Scientist: The target is a colicin transporter from Micrococcales, possibly just one domain of it, and the binder is a 64-residue minibinder.

The target sequence is: MITSTSTARRRTRSSHQGERGDLHAVAPVPRTVVDLLARSDAELGAAELATDPAERFVHGHLAALRAGAALLEVTGRPVRRPMPRTVWDMVSAVAPELSAWAGFFAAGAPTRAAVESGRDADVDETRADRTVAAAEDFQDAVRALVLPPHEHTLDLEAS

The starting binder is: MSERDLFRKFMRLYIRLEKAKYGGAPREEQEEAARALREFLEEYAGDLAPDLQWSVRSAREFLR

The predicted pose of the binder on its target:
């Protein structure tokens, strides 16, 4: 009965296992983080089912956005400098080691807005699939930062 | 190498370098990560899709 009910206390079932370095060692996972990651998973599931590449792209990009929001719930938002305006700017500020993904998704945001508004957008199959693959990898990186090892989802081999 | 594989390798190399630098890895590990990304870009940057050229430019600036 190891873990599914431990979230009710916000504490783990065991003392803090210090093995994973010092960041987020065994802090309880906030409910908001769990919900955002579940929404991220739902968007990836929708992307898998989408036959239209523009729709698939939007789901992939939203999956990444939800994962970024989950990270910010754990790290806090940057509050000192001129406030960053996007999730991607905030992710770059709180986790500079993830800036490559943040930059990639930031570059795709105008395209997502265009698709969602019904405007013409240049999204082919390759771009859609690349965006979904990036979102999967980014979500894995966020999960590694914000969840204890036992709460990571199934790990299809990351490549 | 498929386009998806090429993209994933690019991102993995870029992220590896970011983690090494911001995580304070030993100098030699940082240099090895930078070399790997630089070599990848020298050989494959022209094969990456046009919409990735912003990311390539950012990686090159990071390599400076």

Where does the binder sit?

Colleague: On a mostly helical site. One part runs from a loop at target Pro96 into a helix bearing Ala100, Trp101 and Phe104. The other includes Arg127, Arg130, Ala133 and Ala134. The binder faces them with its first and third helices. All structures and changes in binding here are computed, not measured.

Scientist: Take the starting design as the incumbent, the best so far. Does the binder bind the target better with L52Q?

Colleague: No, it is predicted to bind far worse. Leu52, in the binder's third helix, rests against target Phe104 and Arg130, while the glutamine variant has no reliable placement. A polar amide probably suits the aromatic ring and the arginine's hydrocarbon stem poorly.

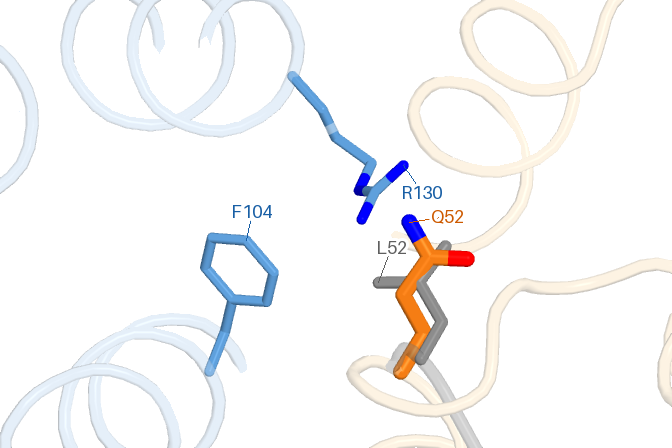
L52Q near target Phe104 and Arg130, with the old side chain in gray, the new one in orange and target residues in blue. Throughout, dashed lines are the polar contacts of just the one model drawn; only those that persist from model to model count as bonds in the text.

Scientist: Does A49Q weaken binding?

Colleague: Yes, it is predicted to. Ala49 lies in a binder loop and only grazes target Arg130. Glutamine may be too bulky there, but the variant's position is uncertain, and so slight a contact doesn't explain the loss.

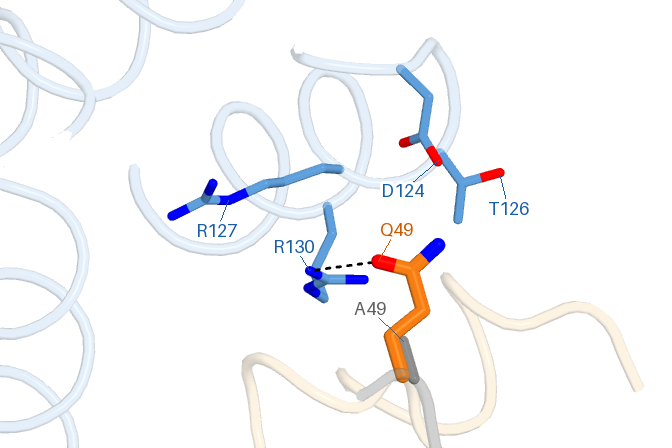
A49Q with target Asp124, Thr126, Arg127 and Arg130.

Scientist: Would the D51F variant be a stronger or a weaker candidate for binding the target?

Colleague: Much weaker, the prediction suggests. Asp51, in the binder's third helix, lies against target Arg127 and forms salt bridges with it and Arg130. No dependable arrangement emerges with phenylalanine, which has no negative charge to offer those arginines.

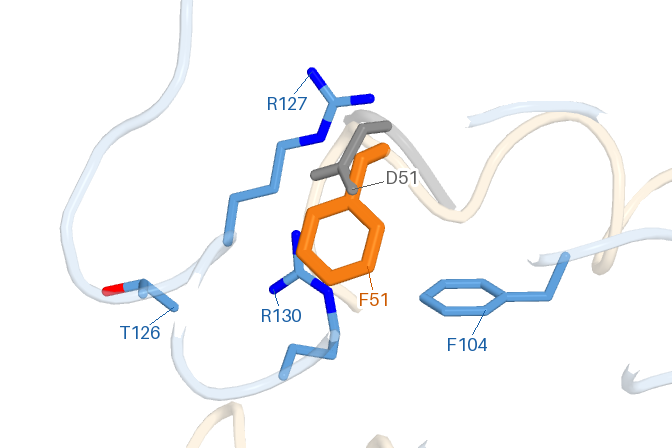
The D51F variant laid onto the earlier design's pose, with target Phe104, Thr126, Arg127 and Arg130.

Scientist: Would swapping the incumbent for the F7I variant improve our hit?

Colleague: No, a large setback is predicted. Phe7, in the binder's first helix, nestles against target Phe104, Arg130 and Ala134, spanning both parts of the site. The isoleucine variant can't be placed with confidence. Isoleucine is also hydrophobic, so the ring's reach and flat shape seem to matter.

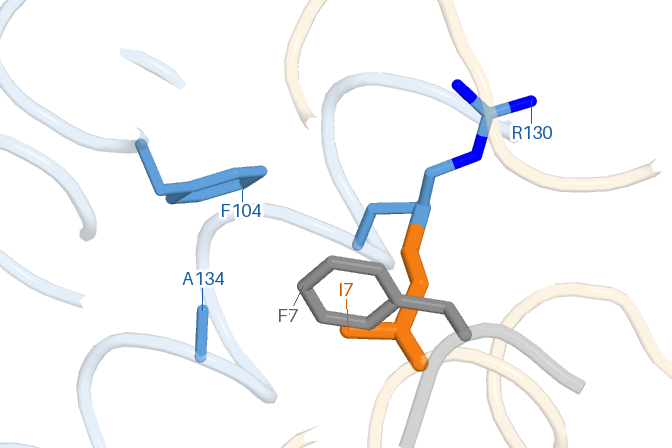
F7I with target Phe104, Arg130 and Ala134.

Scientist: Does L52W make this binder stickier to the target?

Colleague: No, it is modelled as less sticky. Binder Leu52 fits beside target Phe104 and Arg130, but how the tryptophan variant would sit is unclear. Its double ring may simply be too large for the space.

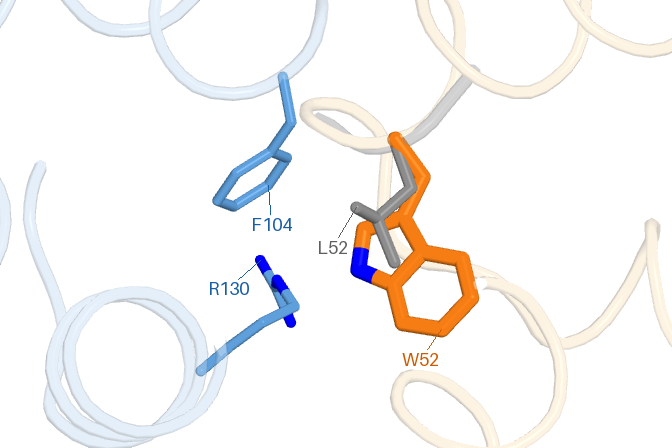
L52W with target Phe104 and Arg130.

Scientist: Does the binder bind better with M11W?

Colleague: No, predicted binding is worse. Met11, in the binder's first helix, lies over target Ala100 and Trp101, and the replacement leaves no trustworthy pose. Flexible methionine can probably follow that surface in a way rigid, bulky tryptophan cannot.

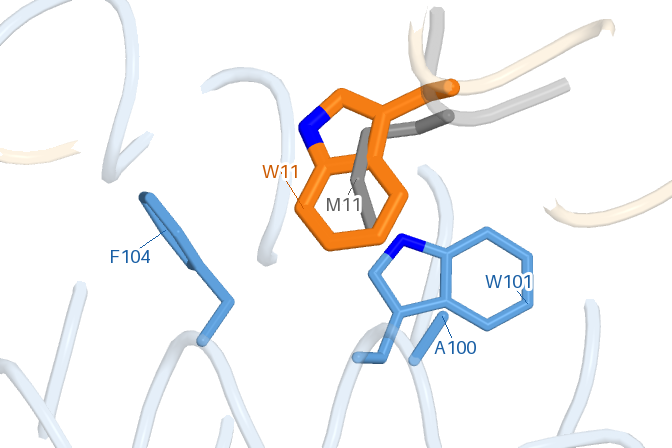
M11W with target Ala100, Trp101 and Phe104.

Scientist: Does D51G weaken binding?

Colleague: Yes, the computed loss is large, and the bound arrangement is uncertain. Glycine cannot make binder Asp51's salt bridges to target Arg127 and Arg130, and it may loosen the helix too. Since both a large and a tiny neutral residue fare badly, the missing carboxylate is the likely common cause.

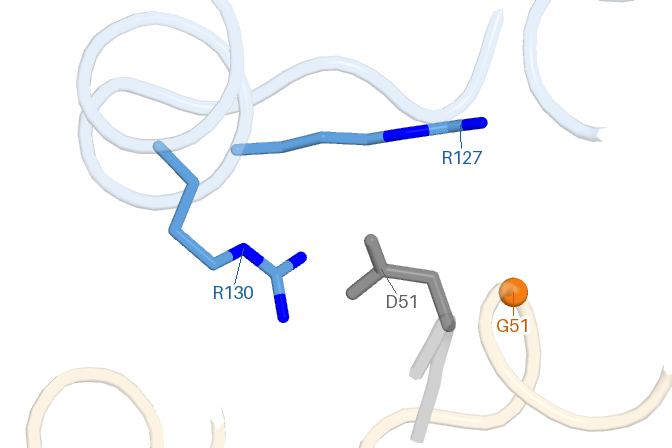
D51G with target Arg127 and Arg130.

Scientist: Would F7Q be a stronger or a weaker candidate?

Colleague: Far weaker, by prediction. Binder Phe7's contacts with target Phe104, Arg130 and Ala134 give way to an unresolved interface. A flexible, polar side chain is presumably a poor substitute for a broad nonpolar face.

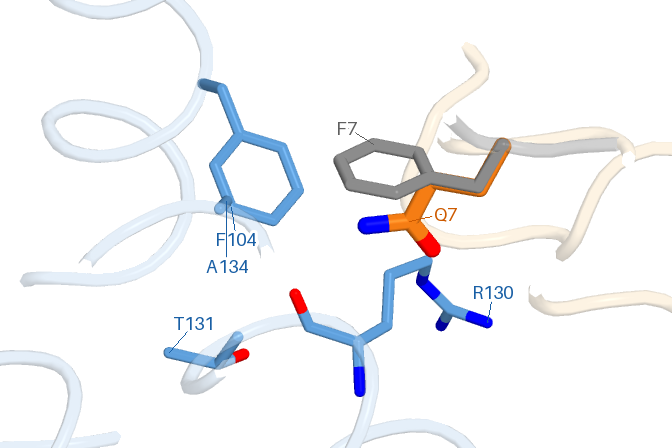
The F7Q variant laid onto the earlier design's pose, with target Phe104, Arg130, Thr131 and Ala134.

Scientist: Would trading the incumbent for F7V improve our hit?

Colleague: No, it is expected to be a major setback, again without a convincing pose. Valine is probably too short to span target Phe104, Arg130 and Ala134 as binder Phe7 does. Together with isoleucine and glutamine, it points to a need for an aromatic ring.

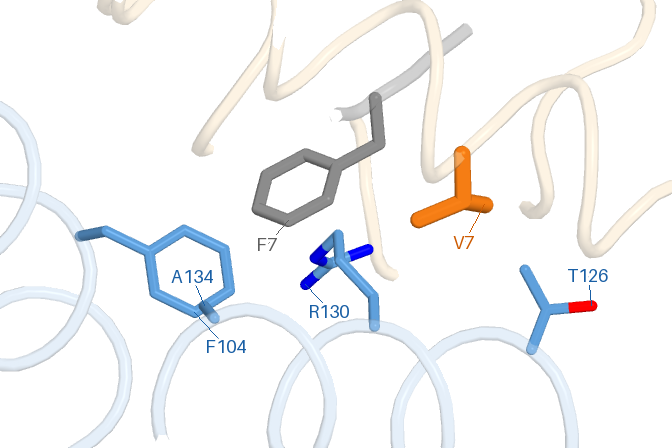
F7V with target Phe104, Thr126, Arg130 and Ala134.

Scientist: Does I15M make the binder stickier?

Colleague: No, less sticky in the prediction. Ile15, in the binder's first helix, touches target Ala100 and Trp101, while methionine's contacts can't be established. Both are nonpolar, so isoleucine's stiffer, branched shape may be what suits this spot.

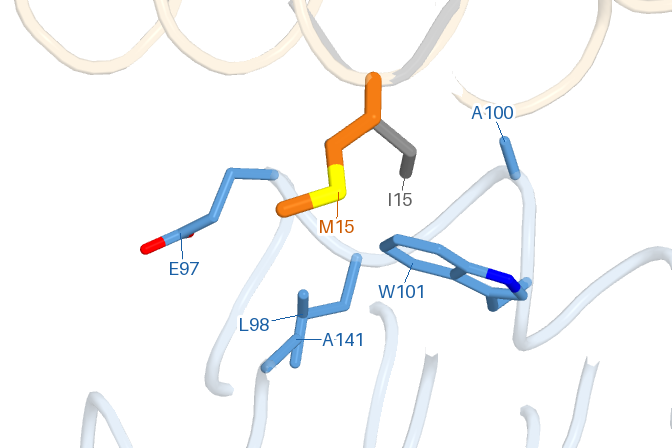
I15M with target Glu97, Leu98, Ala100, Trp101 and Ala141.

Scientist: Does the binder bind the target better with E3D?

Colleague: Yes, it is predicted to bind far better. Glu3, early in the binder's first helix, touches target Thr126 and forms a salt bridge with Arg130. Aspartate keeps both interactions and also settles against Arg130. Elsewhere, binder Arg8 gains a hydrogen bond to the backbone of target Ala133. The same charge on a shorter side chain may let the helix sit more snugly. This variant becomes the incumbent.

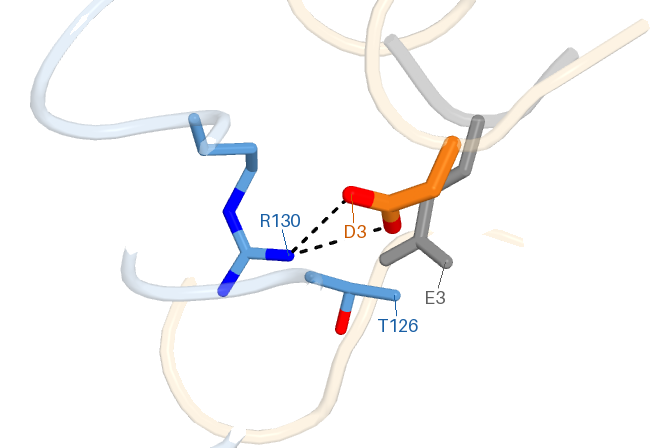
E3D with target Thr126 and Arg130.

Scientist: On that background, does R4K weaken binding?

Colleague: No, it strengthens predicted binding. In the binder's first helix, Arg4 and its lysine replacement both lean on target Ala133, and both are positive. Meanwhile binder Trp54 gains contact with target Gly103, and binder Asp3 loses its packing against target Arg130 but keeps the salt bridge. These shifts don't clearly explain the gain. The incumbent now carries E3D and R4K.

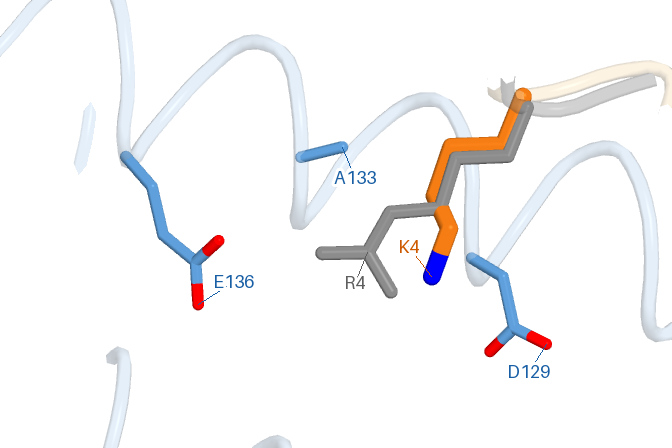
R4K with target Asp129, Ala133 and Glu136.

Scientist: Would L52D be a stronger or a weaker candidate?

Colleague: Much weaker, as modelled. Binder Asp52 forms a salt bridge with target Arg130 in place of leucine's packing against Phe104 and Arg130. But binder Asp51 loses its own bridge to that arginine, and binder Phe7 loses touch with target Ala134. The neighbouring acids may compete for one partner, so a new salt bridge need not be a net gain.

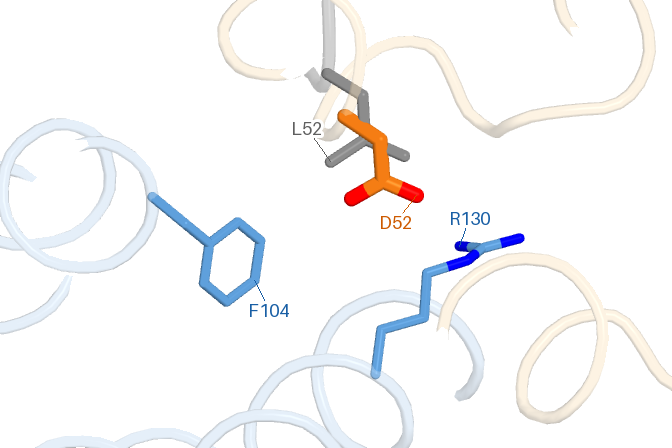
L52D with target Phe104 and Arg130.

Scientist: Would swapping the incumbent for E18D improve our hit?

Colleague: No, the prediction is a severe setback. Glu18, in the binder's first helix, lies against target Glu97, Ser99 and Ala100 and hydrogen-bonds to the backbone of the latter two. The aspartate variant finds no reliable fit. It keeps the charge but is a carbon shorter, so it probably cannot reach that backbone.

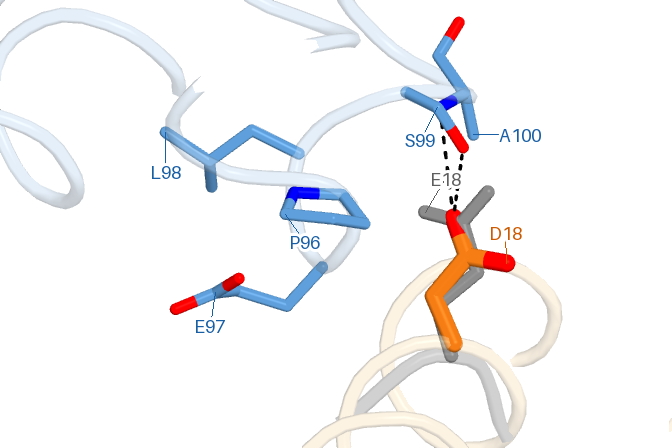
E18D with target Pro96, Glu97, Leu98, Ser99 and Ala100.

Scientist: Does F7Y make the binder stickier?

Colleague: No, it is predicted to be about equally sticky. In the incumbent, binder Phe7 touches target Trp101, Phe104, Arg130 and Ala134, and tyrosine keeps all but Trp101. That supports the ring as the important feature, with no evident benefit from the hydroxyl. Phenylalanine stays.

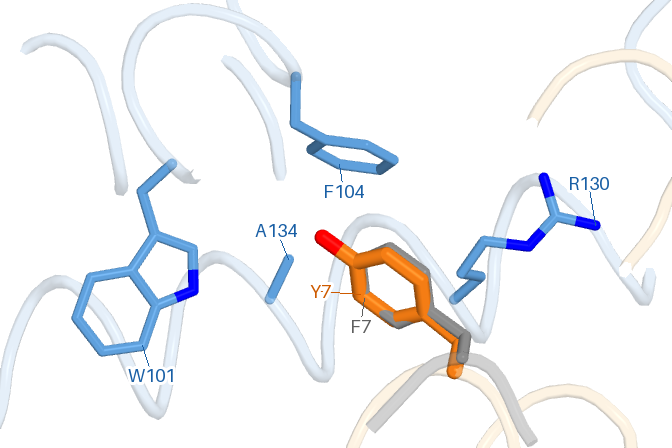
F7Y with target Trp101, Phe104, Arg130 and Ala134.

Scientist: Does the binder bind better with E18Q?

Colleague: No, computed binding is about the same. Binder Gln18 still touches target Glu97 and Ala100 and keeps the backbone hydrogen bonds to Ser99 and Ala100. It trades packing against Ser99 for a further hydrogen bond to it. Set beside aspartate, this suggests that length and hydrogen bonding matter more than charge. The incumbent keeps glutamate.

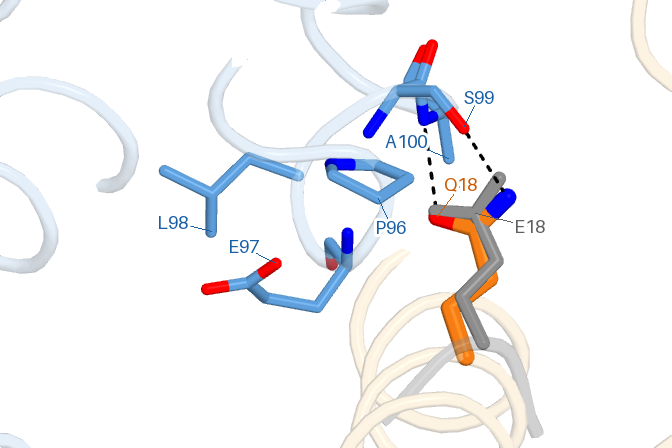
E18Q with target Pro96, Glu97, Leu98, Ser99 and Ala100.

Scientist: Does L52V weaken binding?

Colleague: No, it is predicted to strengthen it. Binder Val52 stays against target Arg130 but gives up leucine's contact with Phe104, and binder Asp3 no longer touches target Thr126. Lost contacts don't explain an improvement. Still, with glutamine, aspartate and tryptophan all faring worse than leucine, the position seems to prefer something compact and nonpolar. L52V is carried forward.

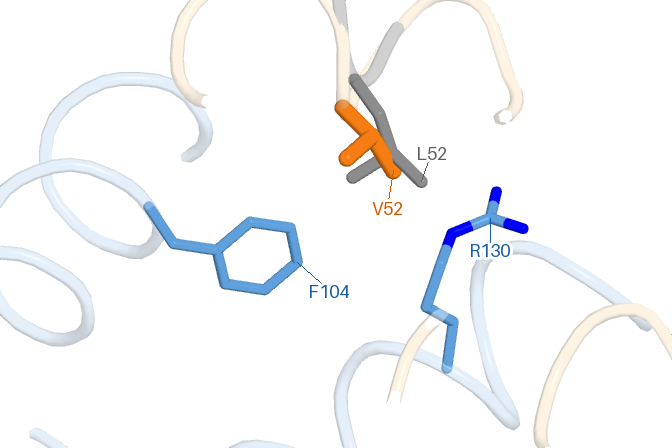
L52V with target Phe104 and Arg130.

Scientist: Which design comes out best overall?

Colleague: The one combining E3D, R4K and L52V. It is predicted to bind far better than the start, and its interface is modelled with confidence.

Its sequence is: MSDKDLFRKFMRLYIRLEKAKYGGAPREEQEEAARALREFLEEYAGDLAPDVQWSVRSAREFLR

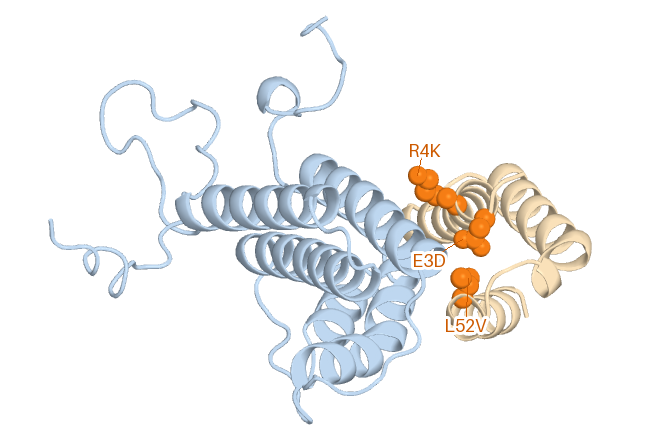
The whole final complex, with the target in pale blue, the binder in pale orange and the side chains changed by E3D, R4K and L52V as orange spheres.

Scientist: So what does this target want from a binder?

Colleague: The predictions favor acids facing the target's arginines: aspartate rather than glutamate at binder position 3, paired with Arg130, and aspartate at 51, paired with Arg127 and Arg130. They favor phenylalanine or tyrosine at binder position 7, against target Phe104, Arg130 and Ala134, and a compact nonpolar residue at 52, with valine ahead of leucine.

Along the binder's first helix, they prefer lysine to arginine at 4, and they keep Met11 and Ile15 over target Ala100 and Trp101. Binder position 18 takes glutamate or glutamine, long enough to reach the backbone of target Ser99 and Ala100. In the final model, binder Arg8 also hydrogen-bonds to the backbone of target Ala133 and forms salt bridges with Glu136 and Asp137, though no variant tests it.

On the binder, the predictions argue against removing the ring at 7 or the acid at 51, shortening 18, or putting a polar, acidic or very bulky residue at 52. They also disfavor tryptophan at 11, methionine at 15 and glutamine at 49.